Researcher: The target is the chaperone NapD from Burkholderiales: MTLPPTSGSSPPAELAPEIHIAGVLVHCRPAALARVERSVAALERAEPFQSSDDGKLVVVVESASSAGVVETIDAMRELPGVLDVSLVYQHAEPASSLEQEIDP

The starting nanobody, numbered sequentially, is: QVQLQESGGGLVQAGGSLRLSCAVSGSSSRIYRMGWYRQAPGKQREFVASITIVGNPYYRDSVKGRFTISRDNAKNTVYLQMNSLKPEDTAVYYCNAVEFLLSGPARGPSYWGQGTQVTVSS

In silico complex, binder last:
């Protein structure tokens, strides 16, 4: 018996990989801010975006999966000096959107 | 006003290398994506490569393994290292930058550079 000619068993994710983007708010004591910024910048999937002298740090997190976003948030919660990590927003889109010309 | 200044284009023999640079100035927001597009005479502008604020690169299939995009966030500058150049890579290369909005798709306004000519002779 031959296999059916039509497919559908393979995951289609290879045709349309995703990009997950999250805005994250990190709270730390003001004295720890510089250390926390450096520690966040060292994470593979994160980039410090904006900070304030009162110990608030906005971080952009980007991953191929929602699991990667969660892993990065969990890693930030464990960094020395971090008091709290809050997800502000999360969005996912096809990776092909990065190839699109973005005009007004 | 936001300005993009490309550099690094020129004439090179097939198999050679060039490194393009594009510096962004005048932006009031962080730059989310930076990228390179190219346009050969009589053809449509096509995507070449892009890189996100966290450093995630994306490439057109025909340039994978030959071109490398990188960025320096402190300098608001994107680079395209082009190796193993072929005559079909001949085009005007345009820099594109997208400002970041802390919102759904994270996309703000986009801006284009003036272009830099890359010519690959056989």
């Amino acid at each position: 018996m031959t296999l059916p000619p039509t497919s559908g068993s393979s995951p289609p994710a290879e045709l349309a990989p995703e990009i997950h983007i999250a805005g994250v708010l990190v709270h730390c004591r003001p004295a720890a801010l510089a250390r926390v910024e450096r520690s966040v910048a060292a994470l593979e999937r994160a980039e410090p975006f904006q900070s304030s002298d009162d110990g608030k740090l906005v971080v952009v997190v980007e991953s191929a999966s929602s699991a990667g976003v969660v892993e990065t948030i969990d890693a930030m919660r464990e960094l020395p000096g971090v008091l709290d990590v809050s997800l502000v927003y999360q969005h996912a889109e096809p990776a092909s959107s990065l190839e699109q010309e973005i005009d007004p | 006003q936001v300005q993009l200044q490309e550099s690094g284009g020129g004439l090179v023999q097939a198999g050679g290398s060039l490194r393009l640079s594009c510096a962004v100035s005048g932006s009031s927001s962080r730059i989310y994506r930076m990228g390179w597009y190219r346009q050969a005479p009589g053809k449509q502008r096509e995507f070449v490569a892009s890189i996100t604020i966290v450093g995630n690169p994306y490439y057109r299939d025909s340039v994978k393994g030959r071109f490398t995009i990188s960025r320096d966030n402190a300098k608001n500058t994107v680079y395209l290292q082009m190796n193993s150049l072929k005559p079909e890579d001949t085009a005007v290369y345009y820099c594109n930058a997208v400002e970041f909005l802390l919102s759904g798709p994270a996309r703000g306004p986009s801006y284009w550079g003036q272009g830099t000519q890359v010519t690959v002779s056989s």

Modeller: No binder here has been made or tested; all structures and binding effects are predictions.

Researcher: In the binder, CDR1's Y32 rests on target I21, while CDR3's L101 and S103 graze target Y89. Are Y32K, L101G and S103K together bad news for predicted binding?

Modeller: Yes, bad news, so the starting design stays. No reliable pose emerges. Lysine may suit the hydrophobic I21 poorly, but any of the replacements could be responsible.

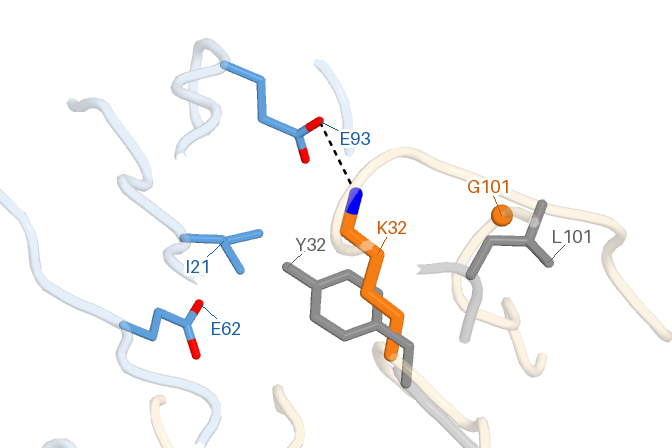
Y32K and L101G near target I21, E62 and E93, with old side chains gray, new ones orange and target residues blue. These views use one predicted model apiece and draw its polar contacts as dashes; only those that persist from model to model count as bonds in the text.

Researcher: Binder N56 in CDR2 grazes target E62, and L102 in CDR3 packs against target V58 and Y89. Is N56R with L102F predicted to strengthen or weaken binding?

Modeller: Strengthen it, making this the best design so far. R56 reaches target A64, and F102 adds target G23 to leucine's contacts. The ring plausibly fills the space over that glycine, though either replacement could supply the gain.

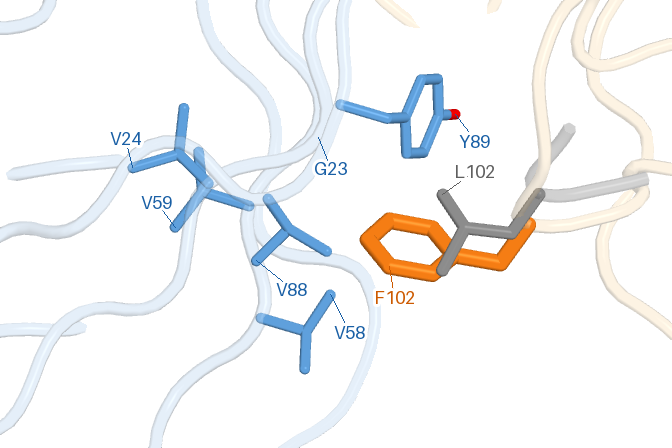
L102F near target G23, V58 and Y89.

Researcher: In the binder's CDR3, F100 lies against target F49 and V60, S103 grazes target Y89, and P105 meets target H91. Would F100R, S103L and P105G disrupt binding?

Modeller: Yes, severely in the prediction, and they are dropped. There is no dependable pose. Putting a charge on a hydrophobic patch and loosening the loop are both possible causes.

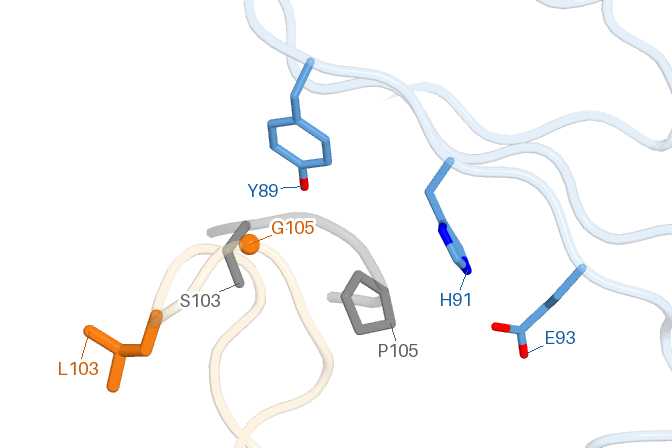
P105G and S103L laid onto the earlier pose, near target Y89, H91 and E93.

Researcher: Binder Y58 in CDR2 covers target I19, A95 and L98 and hydrogen-bonds to target E62. How does Y58V compare with the best design so far?

Modeller: It matches closely in predicted affinity and is not kept. Valine packs against target L98 and E99, while binder R33 gains backbone hydrogen bonds to target S97 and Q100, perhaps compensating for the lost ring.

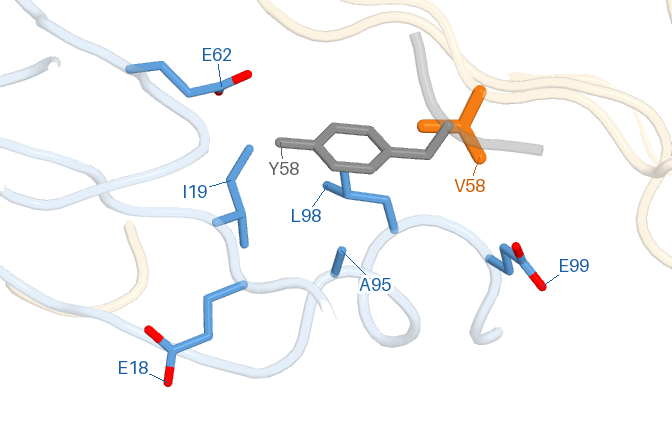
Y58V near target I19, E62, A95, L98 and E99.

Researcher: Binder T52 hydrogen-bonds to target E62, its CDR2 neighbour V54 contacts target R45, A46 and E62, and F102 covers target G23, V58 and Y89. Should T52S, V54L and F102K count as a gain in binding?

Modeller: No, a predicted loss, so we keep the previous design. The pose shifts. S52 retains the hydrogen bond but not the packing, L54 adds target E47, and K102 finds no stable contact. Losing the ring from a nonpolar patch is a likely contributor.

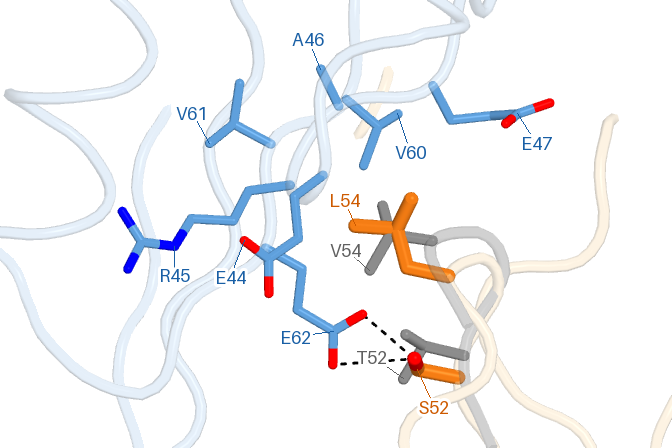
V54L and T52S near target R45, A46, E47 and E62.

Researcher: In CDR3, binder V98 only brushes target E101, and binder L101 brushes target Y89. Are V98M and L101I bad news?

Modeller: Neither good nor bad in the prediction, and they are not adopted. M98 still only brushes the target, and I101 has no lasting contact. Both positions seem peripheral.

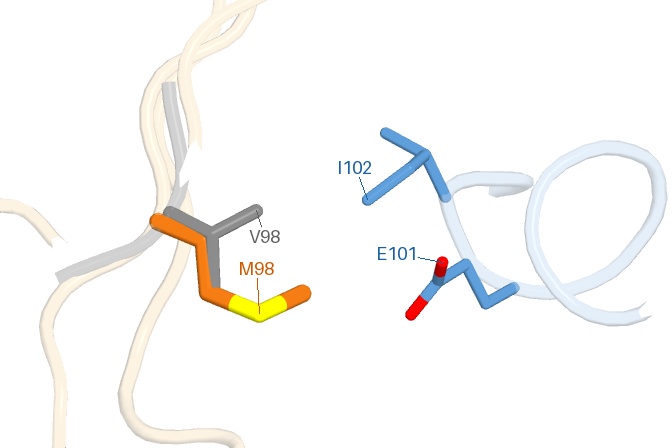
V98M near target E101 and I102.

Researcher: Back to binder Y58, against target I19, E62, A95 and L98. Does Y58G strengthen or weaken binding?

Modeller: It is predicted to weaken it and is discarded. Glycine makes no steady contact, and binder Y37 and F47 lose contacts with target L98. Since valine is tolerated, this position seems to need some hydrophobic bulk, though not necessarily a ring.

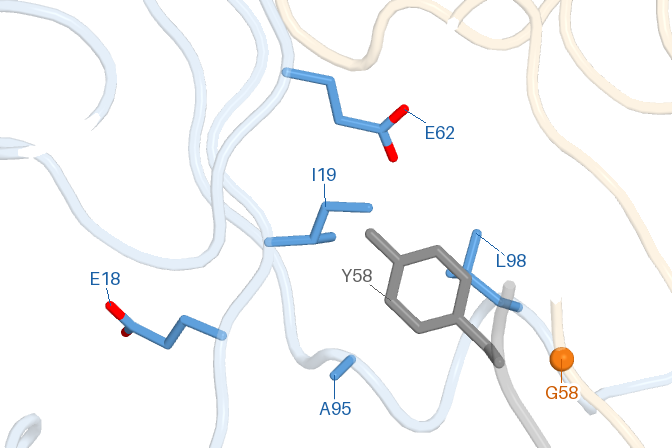
Y58G near target I19, E62, A95 and L98.

Researcher: Binder Y32 packs against target I21 and hydrogen-bonds to target E62. In CDR3, R107 forms salt bridges with target E93 and E101. Would Y32L with R107H disrupt binding?

Modeller: No, predicted binding looks undisturbed, and the best design so far stands. Leucine keeps the I21 contact, and histidine hydrogen-bonds to E93. Those interactions apparently suffice in this pose.

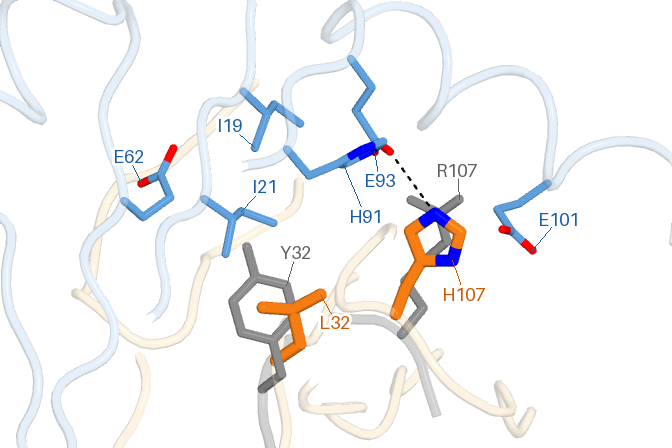
Y32L and R107H near target I21, E62, E93 and E101.

Researcher: Binder R33 in CDR1 lies along target L98 and pairs with target E101. How does R33N compare?

Modeller: It falls short in predicted affinity and is set aside. Asparagine hardly reaches L98, and the salt bridge disappears. Arginine probably offers both a long chain for packing and a charge for this acidic stretch.

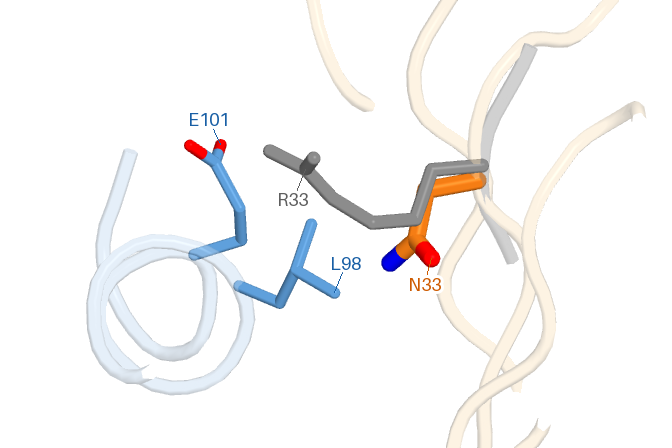
R33N near target L98 and E101.

Researcher: Binder V54 sits against target R45, A46 and E62, and S103 skims target Y89. Is V54L with S103N a gain?

Modeller: No, it loses predicted binding and is not kept. N103 remains marginal. L54 adds target E47 and a backbone hydrogen bond to E62, but binder I53 loses its packing on E47. Leucine may crowd its neighbour, though neither candidate containing it isolates the effect.

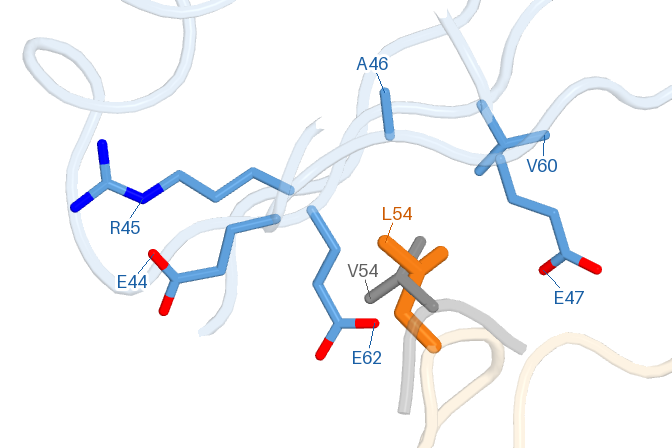
V54L near target R45, A46, E47 and E62.

Researcher: Binder R30 in CDR1 forms a salt bridge with target E47, hydrogen-bonds to the target's P48 backbone and rests on its F49. S50 in CDR2 grazes target L98. Are R30F and S50D bad news?

Modeller: Yes, very bad news for predicted binding, so both are dropped. No trustworthy pose forms. Aspartate beside a leucine in an acidic region could be costly, as could the change at 30.

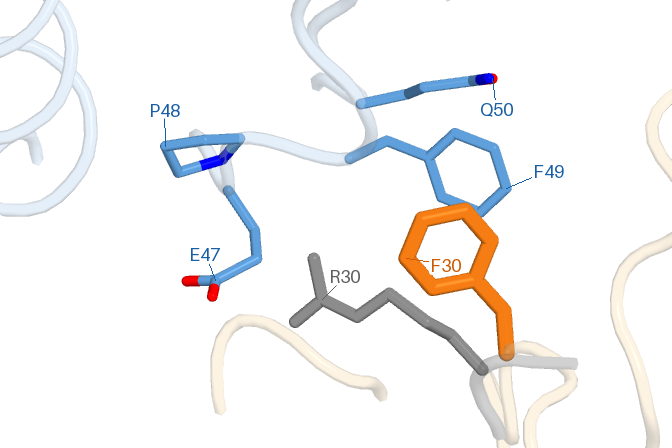
R30F laid onto the earlier pose, near target E47, P48 and F49.

Researcher: Binder F102 covers target G23, V58 and Y89. Does F102M strengthen or weaken binding?

Modeller: Neither; predicted binding stays about the same, and phenylalanine remains. Methionine touches the same residues, suggesting that hydrophobic bulk matters more than aromaticity.

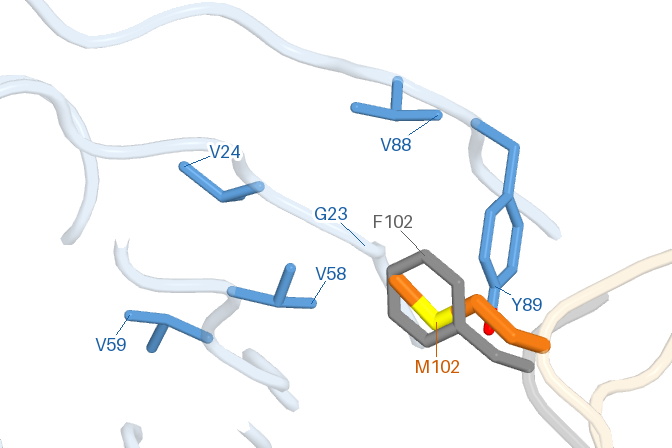
F102M near target G23, V58 and Y89.

Researcher: In CDR2, binder I53 packs against target E47, and V54 against target R45, A46 and E62. Would I53N with V54R disrupt binding?

Modeller: Yes, the predicted disruption is large, and neither is kept. With no credible pose, I can only infer that this loop needs nonpolar packing, or that arginine sits badly beside target R45.

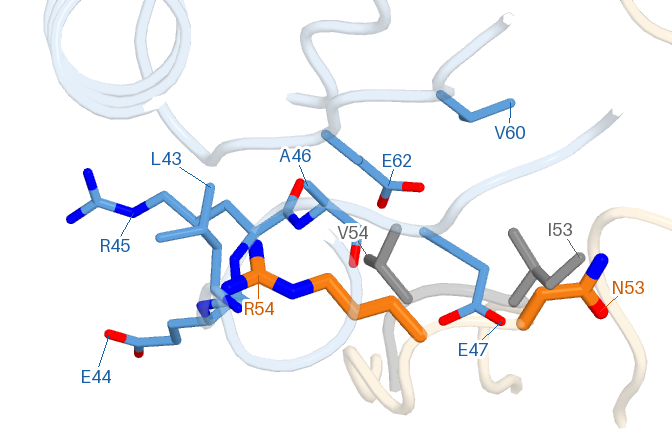
V54R and I53N laid onto the earlier pose, near target R45, A46, E47 and E62.

Researcher: Binder R30 engages target E47, P48 and F49; Y58 meets target I19, E62, A95 and L98; and A106 in CDR3 touches target I21. How do R30I, Y58F and A106G together compare?

Modeller: They far outperform the best design so far in predicted affinity, and this candidate takes its place. The pose shifts. I30 covers target F49 and V60, which binder F100 leaves as it gains target I21. F58 keeps the packing without the hydrogen bond, and G106 just grazes target Y89. Better hydrophobic coverage may explain the gain, but no single replacement can be credited.

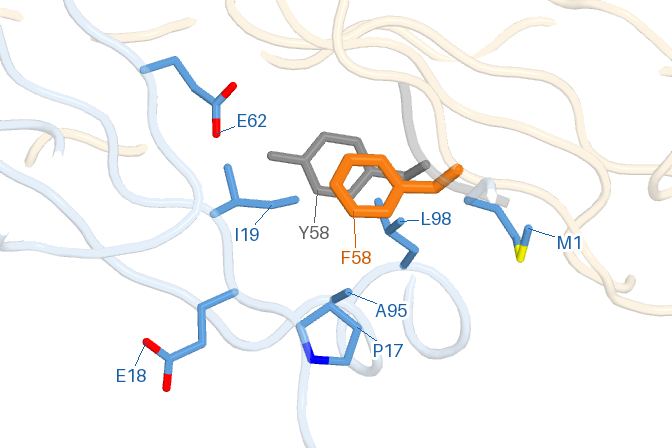
Y58F near target I19, E62, A95 and L98.

Researcher: Binder F100 now lies across target I21, A22, G23 and Y89. Is F100R alone a gain?

Modeller: No, it is a large predicted loss, so F100 stays. Arginine only skims target I21, Y89, H91 and E93. Even with a glutamate nearby, charge apparently cannot replace the ring's packing. This may also help explain the earlier candidate containing F100R.

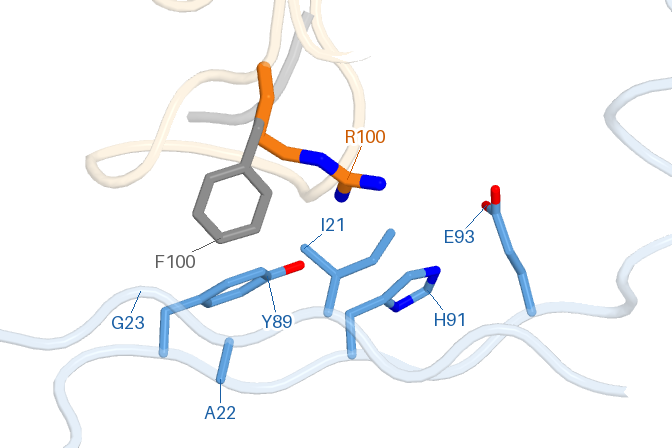
F100R near target I21, G23, Y89 and E93.

Researcher: Binder S103 currently has no steady contact with the target. Is S103L alone bad news?

Modeller: No, it is good news in the prediction and becomes the best design so far. Leucine only brushes target V88 and Y89, but neighbouring binder F102 gains target V24, so the benefit may be indirect. Its earlier appearance alongside F100R and P105G gave no sign of this.

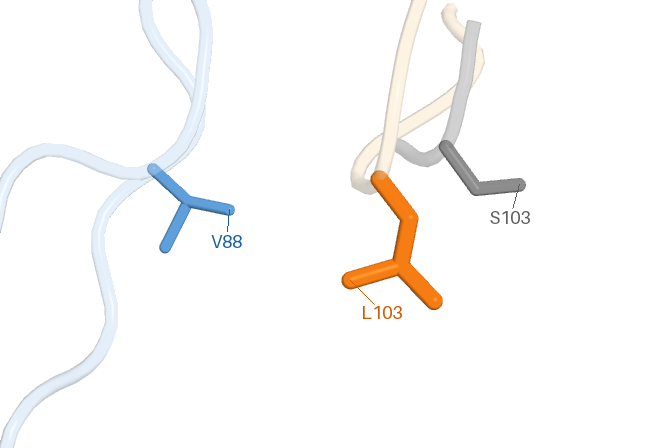
S103L near target V88.

Researcher: Binder I30 covers target F49 and V60, while R33 pairs with target E93 and E101 and lies along target L98. Do I30R and R33K strengthen or weaken binding?

Modeller: They are predicted to weaken it greatly and are discarded. R30 hydrogen-bonds to the backbone of target P48 and F49 but gives up V60. K33 keeps E93 and L98 but loses E101, and binder Y32 loses target H91 and E93. Reduced packing, the missing salt bridge or both could be responsible.

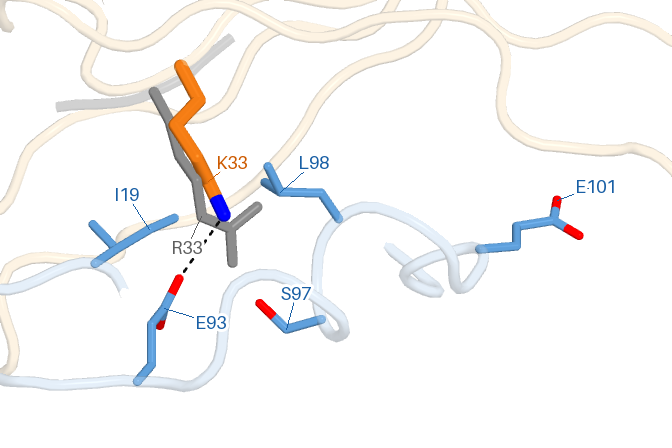
R33K near target E93, L98 and E101.

Researcher: Binder S29 in CDR1 grazes target F49, S50 packs against target L98, and R107 rests on target H91 while pairing with target E101. Would S29D, S50G and R107G disrupt binding?

Modeller: Yes, predicted binding suffers, and they are not kept. D29 remains peripheral, G50 loses L98, and G107 loses the salt bridge and hardly touches H91. The removed side chains probably matter, and the added negative charge may not suit this acidic target.

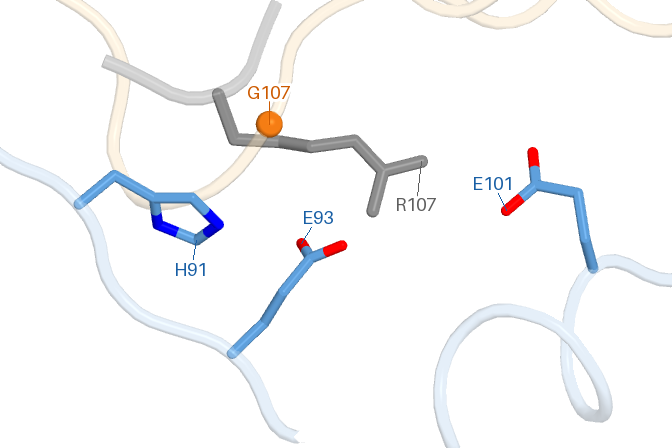
R107G near target H91, E93 and E101.

Researcher: Which design is best overall?

Modeller: The one carrying R30I, N56R, Y58F, L102F, S103L and A106G. It is predicted to bind far better than the start, with a confidently modelled interface: QVQLQESGGGLVQAGGSLRLSCAVSGSSSIIYRMGWYRQAPGKQREFVASITIVGRPFYRDSVKGRFTISRDNAKNTVYLQMNSLKPEDTAVYYCNAVEFLFLGPGRGPSYWGQGTQVTVSS

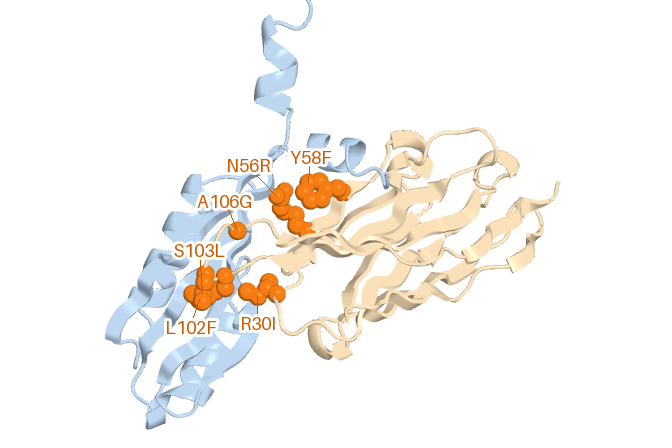
The final complex, with the target pale blue, the binder pale orange and side chains that differ from the start as orange spheres.

Researcher: What does this target want from a binder?

Modeller: The predictions favor hydrophobic coverage of its strands. Binder F100 over target I21, G23 and Y89 has the clearest support. Binder 102 suits phenylalanine or methionine near target G23 and V58, with leucine beside it at 103. Binder 58 needs some nonpolar bulk against target L98. I30 on target F49 and V60, and I53 and V54 in CDR2, are also favored, although the evidence comes from combined replacements.

Around that packing, the predictions favor partners for the target's glutamates: above all binder R33 for E93 and E101, with T52 and R56 at target E62, and R107 at target E101, though histidine at 107 is tolerated in the earlier pose.

They argue against arginine at binder 100, asparagine at 33 and glycine at 58. Less certainly, avoid lysine at 32 or 102, aspartate at 50, and larger or polar residues at 53 and 54. Although the target is acidic, positive charge seems to help only where it reaches a carboxylate without sacrificing hydrophobic packing.